# Binder variants against a Pseudomonadota (S)-ureidoglycine aminohydrolase cupin domain-containing protein

Target sequence (possibly one domain of the protein): MSIANIMVYGQKLPAVEESRPDATKIIAGDPLQRTWNYYESSDGKLYSGIWEAEPGTWRINYDEAEYCIILEGQSRLTDEHGAVLELRPGSAIFIPPGFKGTWEVVTRTRKHYVIYL

Starting minibinder: GEYALEEALARRFLRLRRKLRERGPAALGSSYRPIGLKDIFRFRRALRQALERIREERGEEAAREIASSEEAAEEVLREVARAAGLPTEILRLR

Co-folded model of the target and the binder:
């Protein structure tokens, strides 16, 4: 294991995966998502990469844990009680397992994520 | 522990997924579709649920059989892949 095995986000992008939230969870817009997943642990529980989404709003229900930092754009998380968290470049958050609410992409948002299942 | 079998089966699935990515669409023909990150999350959830049901209905002996029998393990993986909406043909990659 050497420096050559260290992943620098933004360099040597892995294959992109495009997707959308399940149509039944979309509240507004057409939130096309792009994911460049750099790392997958051998046990399949740890993932890390870059995510980007177009404007839209959809329901989320996290069974996984996620750390992310917003690099570009503006988004909002809203919980089941209506409380809102604004996300902007530099926002660093940890979303625990069990969080339910909505993700709103206000302007195209890019984040770096680490996800644990 | 109780997650050891789940982890072993999940690793087998992930190895097959890597082979699919290496070989591309030709490996599965008309059944081909890419298997992305959300598919993996769905597969793992379905796998955990299937193993919990097996233990409840058929006991730990069934779980031990799955852990030691290639045929039993493949049958579980096939049912879980189907439940997760994935092409079961992936299980034939060598």
């Amino acid at each position: 294991m050497s420096i050559a095995n260290i992943m620098v986000y933004g360099q040597k992008l892995p294959a992109v995966e495009e997707s959308r939230p399940d149509a039944t969870k979309i509240i507004a817009g057409d939130p096309l998502q792009r994911t460049w997943n750099y790392y997958e642990s051998s046990d399949g529980k740890l993932y890390s990469g870059i995510w980007e989404a177009e404007p839209g709003t959809w329901r989320i229900n996290y069974d996984e844990a996620e750390y992310c930092i917003i690099l570009e754009g503006q988004s909002r998380l809203t919980d089941e009680h209506g409380a809102v968290l604004e996300l902007r470049p530099g926002s660093a958050i940890f979303i625990p397992p069990g969080f339910k609410g909505t993700w709103e992409v206000v302007t195209r948002t890019r984040k770096h994520y680490v996800i644990y299942l | 522990g109780e997650y050891a079998l789940e982890e072993a089966l999940a690793r087998r699935f992930l190895r097959l997924r890597r082979k699919l990515r290496e070989r591309g669409p030709a490996a599965l023909g008309s059944s081909y579709r890419p298997i992305g990150l959300k598919d993996i999350f769905r597969f793992r959830r379905a796998l955990r649920q299937a193993l919990e049901r097996i233990r409840e209905e058929r006991g730990e002996e069934a779980a031990r059989e799955i852990a030691s029998s290639e045929e039993a393990a493949e049958e579980v993986l096939r049912e879980v892949a189907r439940a997760a909406g994935l092409p079961t043909e992936i299980l034939r990659l060598r």

All structures and binding outcomes here are computed, not measured.

## Round 1: Leu37→Arg

Leu37, on the binder's second helix, rests against target Asn37, Tyr47 and Tyr113. With arginine there, predicted binding is reduced, so the starting design remains the parent, the best design so far. The variant has no reliable pose, but a charge probably suits this largely aromatic patch poorly.

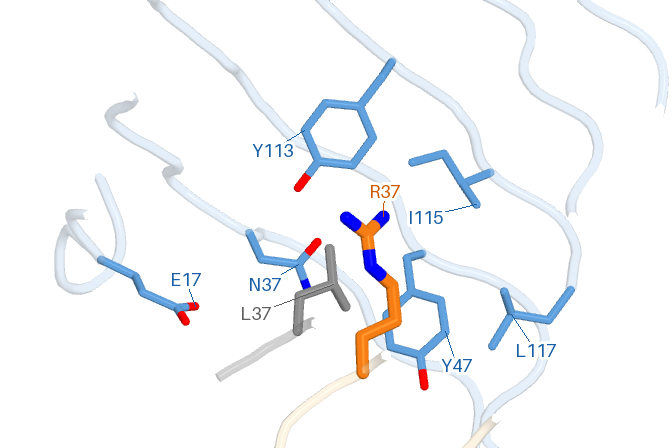
Leu37→Arg, with the old side chain gray, the new one orange, and target residues including Asn37, Tyr47 and Tyr113 blue. Dashes in these pictures mark polar contacts in a single prediction; the text counts only contacts that most of the models share.

## Round 2: Arg45→Glu

This change reverses the charge of binder Arg45, which forms a salt bridge from helix 2 to target Asp63. Predicted affinity decreases. The model cannot place the variant with confidence, though repulsion between two carboxylates is a likely cause.

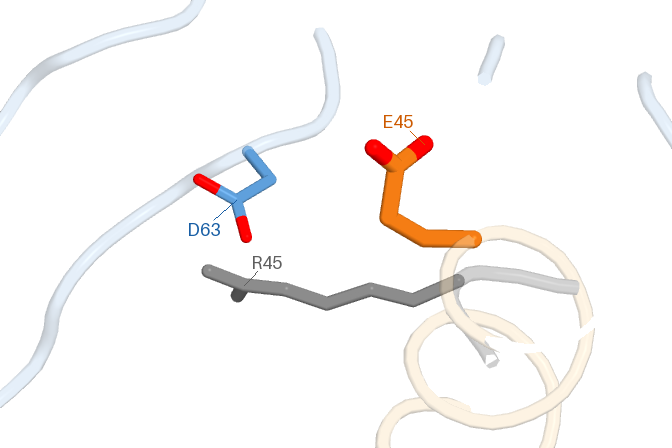
Arg45→Glu beside target Asp63.

## Round 3: Arg44→Tyr

Binder Arg44, on helix 2, hydrogen-bonds to the backbone of target Asp43 and Gly44, close to the like charge of target Lys45. Tyrosine leaves predicted binding about unchanged. It keeps the Asp43 bond and lies against target Gly44, Lys45 and Leu117. Binder Glu6, Glu7 and Arg11 also gain contacts, without evident net benefit, and the parent stays.

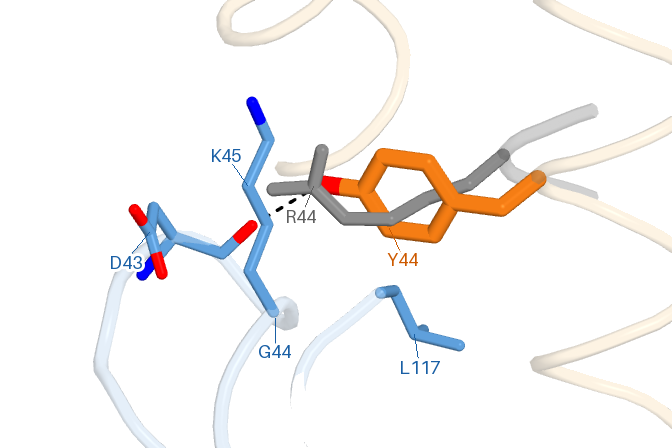
Arg44→Tyr with target Asp43, Gly44, Lys45 and Leu117.

## Round 4: Ile40→Met

Ile40, on binder helix 2, only grazes target Tyr47. Methionine is predicted to be tolerated but is not carried forward. Its contact with Tyr47 is just as faint, which may explain the tie, although binder Leu14 now meets target Gly44 and binder Arg21 pairs with target Glu40.

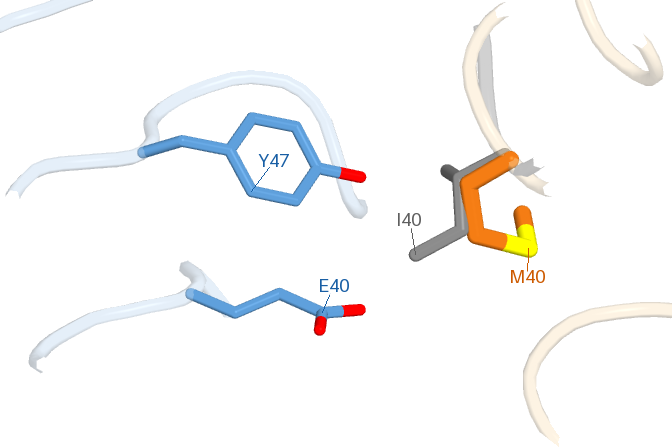
Ile40→Met near target Glu40 and Tyr47.

## Round 5: Leu37→Ile

Binder Leu37, in contact with target Asn37, Tyr47 and Tyr113, becomes its isomer. Predicted affinity holds about level, and leucine stays. Isoleucine touches the first two but not Tyr113, and its backbone hydrogen-bonds to target Glu17. Hydrophobic character seems to matter more here than exact branching.

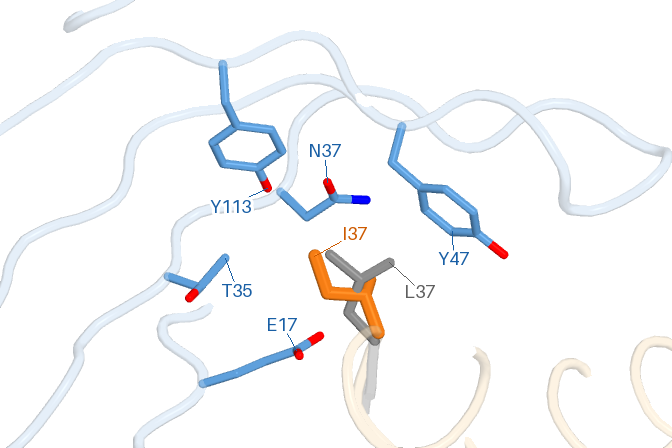
Leu37→Ile among target Glu17, Asn37, Tyr47 and Tyr113.

## Round 6: Arg44→Asn

A short, neutral amide replaces binder Arg44, which bonds to the target backbone at Asp43 and Gly44. Predicted binding is essentially unchanged, so the parent stands. Asparagine touches only target Leu117, and binder Leu37 loses target Tyr113. Relief from repulsion by target Lys45 may offset the missing bonds.

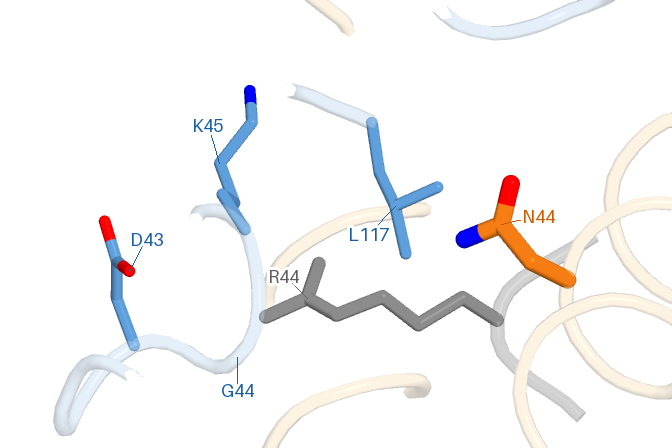
Arg44→Asn with target Asp43, Gly44, Lys45 and Leu117.

## Round 7: Leu14→Phe

On binder helix 1, Leu14 brushes target Glu40, Asp43 and Gly44. The phenylalanine variant is expected to bind about as well as the parent and is not adopted. Its pose is too uncertain to say what the ring touches.

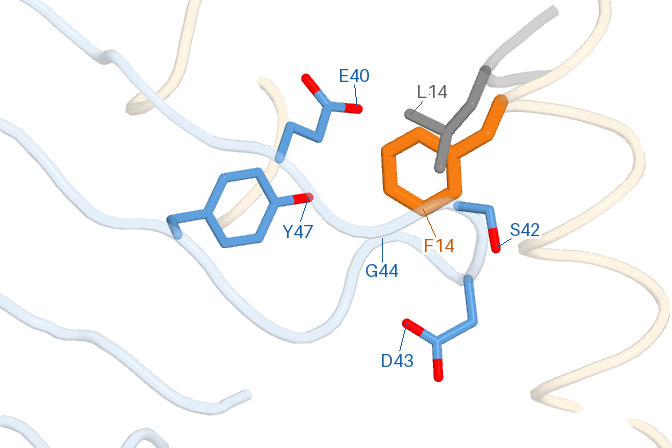
Leu14→Phe near target Glu40, Asp43, Gly44 and Tyr47.

## Round 8: Leu14→Pro

Proline now replaces binder Leu14, at the fringe of target Glu40, Asp43 and Gly44. The change is predicted to be damaging. No dependable pose emerges, but proline lacks the backbone NH needed for helical hydrogen bonding and may distort helix 1.

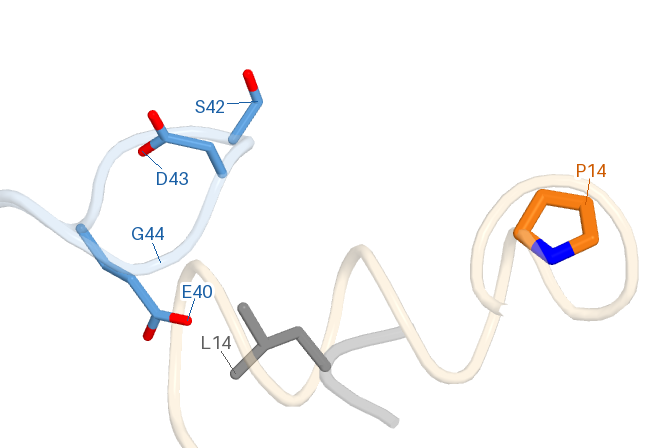
Leu14→Pro laid onto the parent's pose, with target Glu40, Ser42, Asp43 and Gly44.

## Round 9: Glu7→Trp

Glu7, on binder helix 1, forms a salt bridge with target Lys45. Tryptophan in its place is predicted to diminish binding. The variant's placement is uncertain, and either the lost charge or the added bulk could be responsible.

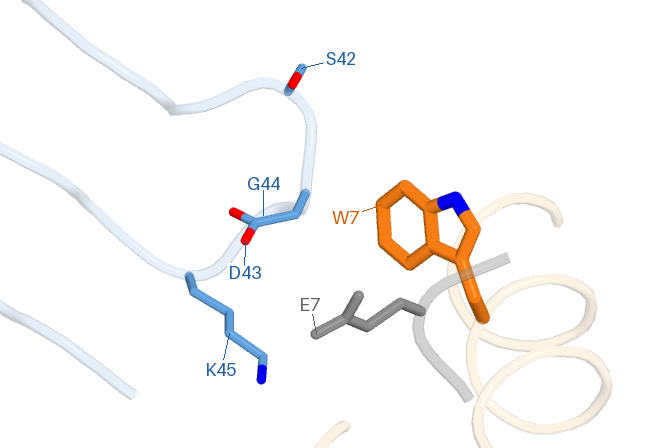
Glu7→Trp with target Ser42, Asp43, Gly44 and Lys45.

## Round 10: Phe41→Arg

Phe41, on binder helix 2, sits against target Tyr47, Glu64, Ile115 and Leu117. With arginine, predicted affinity increases, and this variant becomes the parent. Arg41 still lies along Glu64 and Leu117 and forms salt bridges with target Glu64 and Glu66, while binder Arg42 gains one with target Asp22. The site apparently suits a side chain with a nonpolar stem and a positive tip, which can pair with acids as phenylalanine cannot.

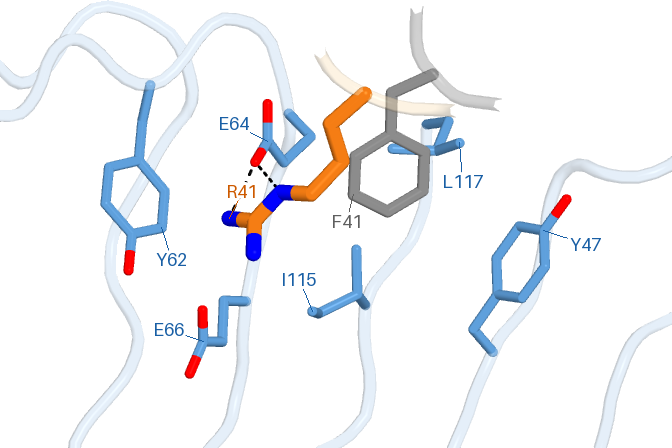
Phe41→Arg among target Tyr47, Glu64, Glu66, Ile115 and Leu117.

## Round 11: Arg41→Lys

Binder Arg41, which pairs with target Glu64 and Glu66 and touches Leu117, becomes lysine. Predicted binding is improved, and Lys41 is carried forward. It keeps the Glu64 bridge and the Leu117 contact but gives up Glu66. The contacts do not explain the gain, though the smaller charged group may fit more easily.

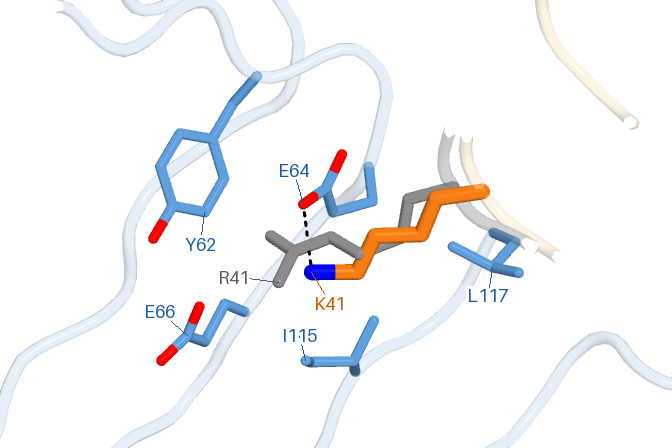
Arg41→Lys with target Glu64, Glu66 and Leu117.

## Round 12: Arg44→Leu

In this parent, binder Arg44 bonds to the backbone of target Asp43 and leans on target Leu117. The leucine variant is expected to be a much weaker binder. Leucine retains only the Leu117 contact, and the binder shifts on the target. Losing the backbone anchor may matter, but asparagine lost it harmlessly in the earlier parent, so that cannot be the whole explanation.

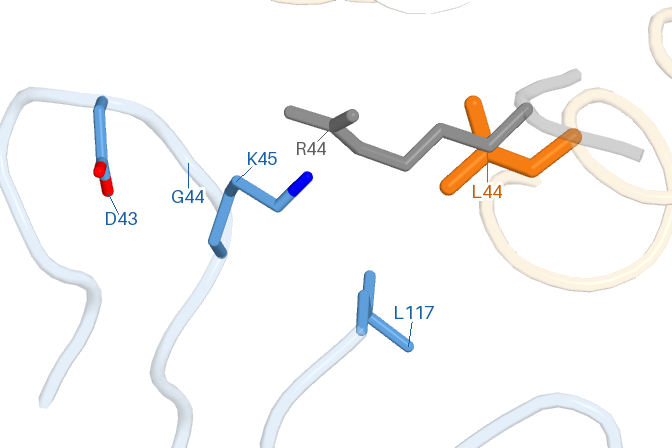
Arg44→Leu with target Asp43, Gly44, Lys45 and Leu117.

## Round 13: Arg44→Trp

Tryptophan replaces the same binder Arg44, which contacts target Asp43 and Leu117. This is predicted to boost binding, giving a new parent. Trp44 hydrogen-bonds to the backbone of target Gly44 and covers Gly44, Lys45 and Leu117. Binder Glu6 gains a salt bridge with target Lys45, and binder Arg48 bonds to the Leu117 backbone, albeit near that lysine's like charge.

The indole probably helps by combining a broad surface with a hydrogen-bond donor. Tyrosine made similar contacts and only tied, so ring shape or the different parent may count too.

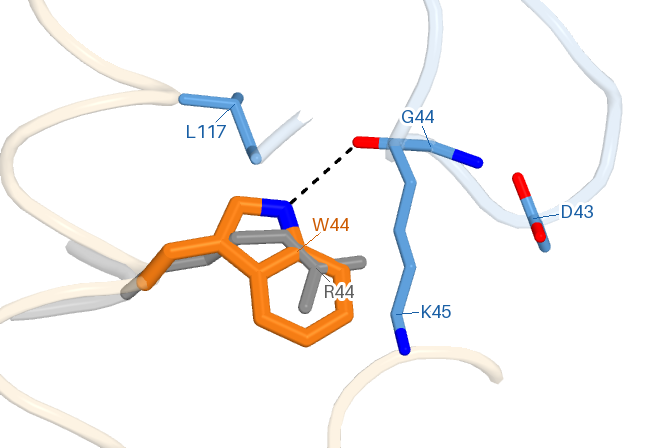
Arg44→Trp with target Asp43, Gly44, Lys45 and Leu117.

## Round 14: Arg45→Asn

Binder Arg45 now pairs with target Asp63 and bonds to the backbone of target Asn61, near the positive target Lys25. With asparagine, predicted affinity decreases sharply. The amide touches and hydrogen-bonds to Asp63, but the pose moves and binder Glu6 loses target Lys45. A neutral hydrogen bond seems a poor substitute for the charge pair.

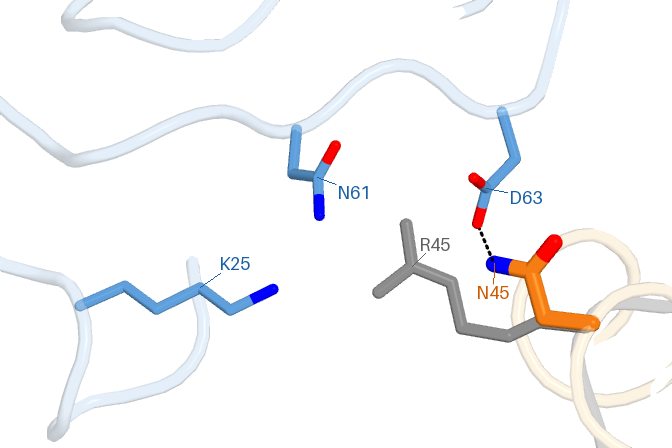
Arg45→Asn with target Lys25, Asn61 and Asp63.

## Round 15: Arg45→Ser

Serine takes the place of binder Arg45, the partner of target Asp63 and Asn61. Predicted binding is reduced. The hydroxyl hydrogen-bonds to Asp63, and the bridge from binder Glu6 to target Lys45 again disappears. The missing positive charge is once more the likely cause.

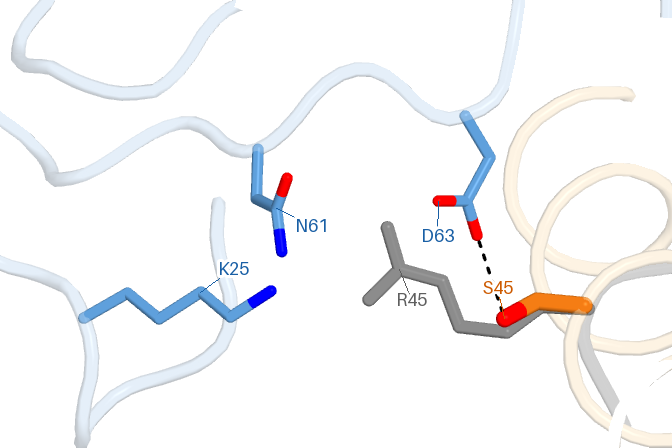
Arg45→Ser with target Lys25, Asn61 and Asp63.

## Round 16: Leu14→Ile

Binder Leu14 rests on target Gly44 in this parent. Isoleucine leaves predicted affinity much the same and is not kept. It makes the same contact, suggesting that this position accepts various hydrophobic shapes.

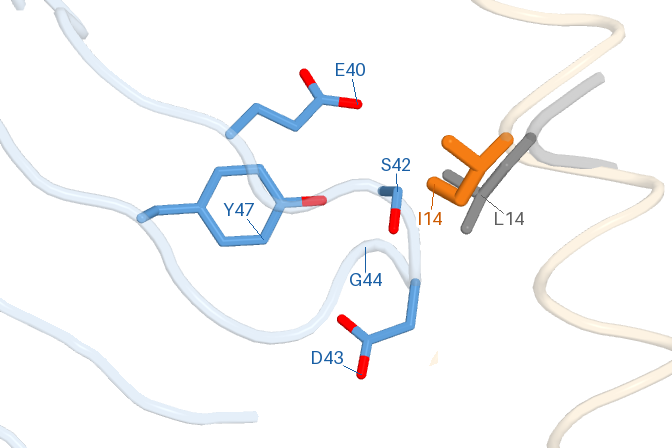
Leu14→Ile near target Glu40, Asp43 and Gly44.

## Round 17: Arg42→Asn

Arg42, on binder helix 2, forms a salt bridge with target Asp22. Asparagine is predicted to be tolerated, though the parent keeps arginine. Asn42 makes no lasting contact, and binder Lys38 loses its bond to the backbone of target Arg20. These interactions seem dispensable, perhaps because water competes for them.

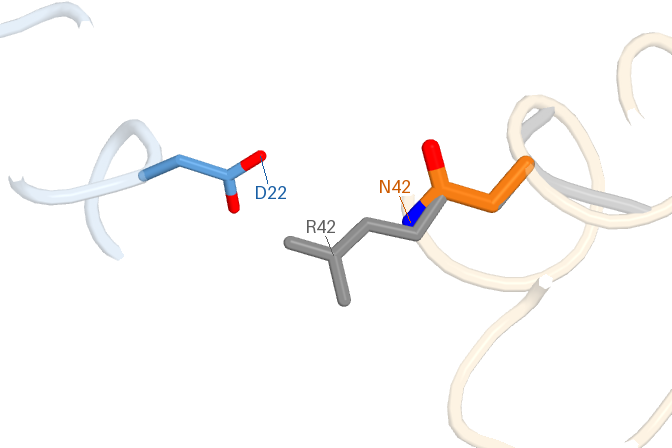
Arg42→Asn beside target Asp22.

## Round 18: Glu7→Tyr

Binder Glu7 has no consistent target contact in this parent. Changing it to tyrosine is predicted to be highly damaging. The ring settles against target Asp43, which does not explain so large a loss. Together with the tryptophan result, this suggests that bulky aromatics are unsuitable here.

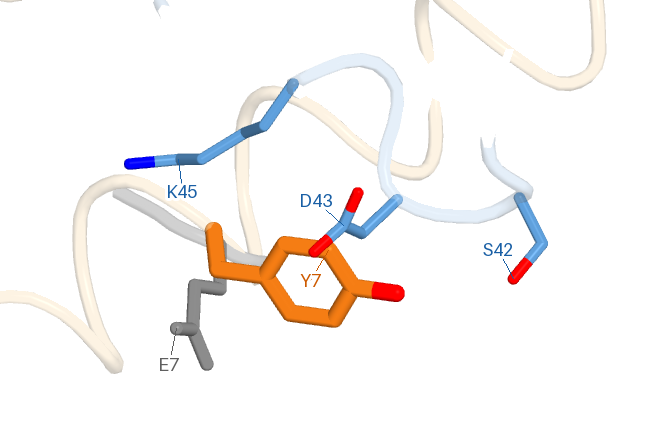
Glu7→Tyr with target Ser42, Asp43 and Lys45.

## Round 19: Arg45→Lys

Lysine replaces binder Arg45, which engages target Asp63 and the Asn61 backbone. Predicted binding is about unchanged, and the parent stays. Still close to target Lys25, the lysine keeps the Asp63 salt bridge without the Asn61 bond. This points to charge as the main requirement.

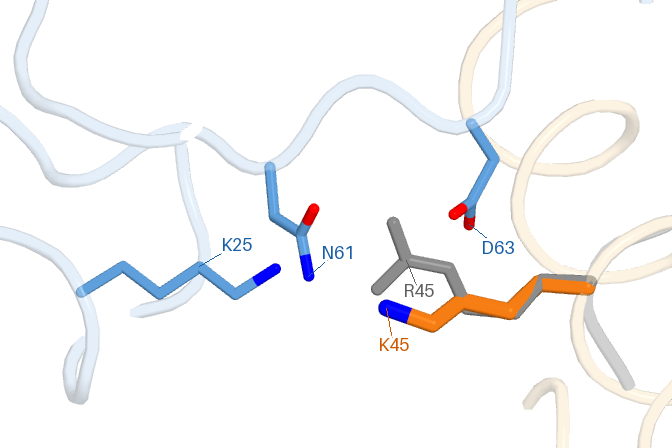
Arg45→Lys with target Lys25, Asn61 and Asp63.

## The final design and what this target wants

The best design comes from round 13: GEYALEEALARRFLRLRRKLRERGPAALGSSYRPIGLKDIKRFWRALRQALERIREERGEEAAREIASSEEAAEEVLREVARAAGLPTEILRLR

It carries Phe41→Lys and Arg44→Trp and is expected to be a much stronger binder than the start, although its modelled interface is only moderately confident.

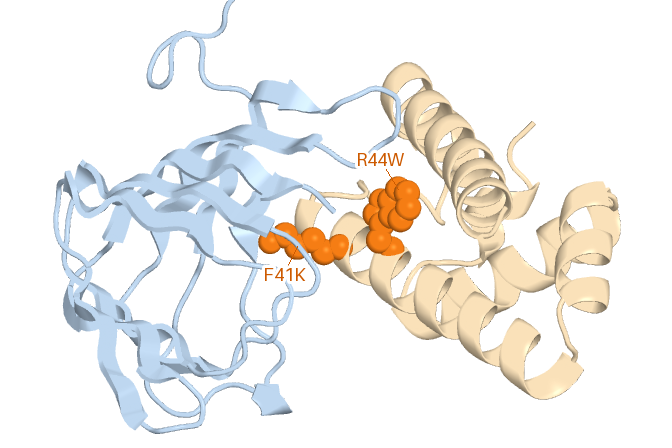
The final complex, with the target pale blue, the binder pale orange, and side chains that differ from the start as orange spheres.

The predictions favor an interface carried by binder helix 2. Position 37 suits leucine or isoleucine, against the patch around target Tyr47. Position 41 favors a positive side chain beside target Glu64, lysine more than arginine. Position 44 does best with tryptophan, spanning target Gly44, Lys45 and Leu117. Position 45 needs arginine or lysine to pair with target Asp63.

Binder helix 1 adds salt bridges, from Glu6 to target Lys45 and from Arg17 and Arg21 to target Glu40, though no round tests these residues directly. Binder positions 14, 40 and 42 allow some variation. On the binder, the predictions argue against arginine at 37, leucine at 44, acidic or short neutral residues at 45, proline at 14 and large aromatics at 7.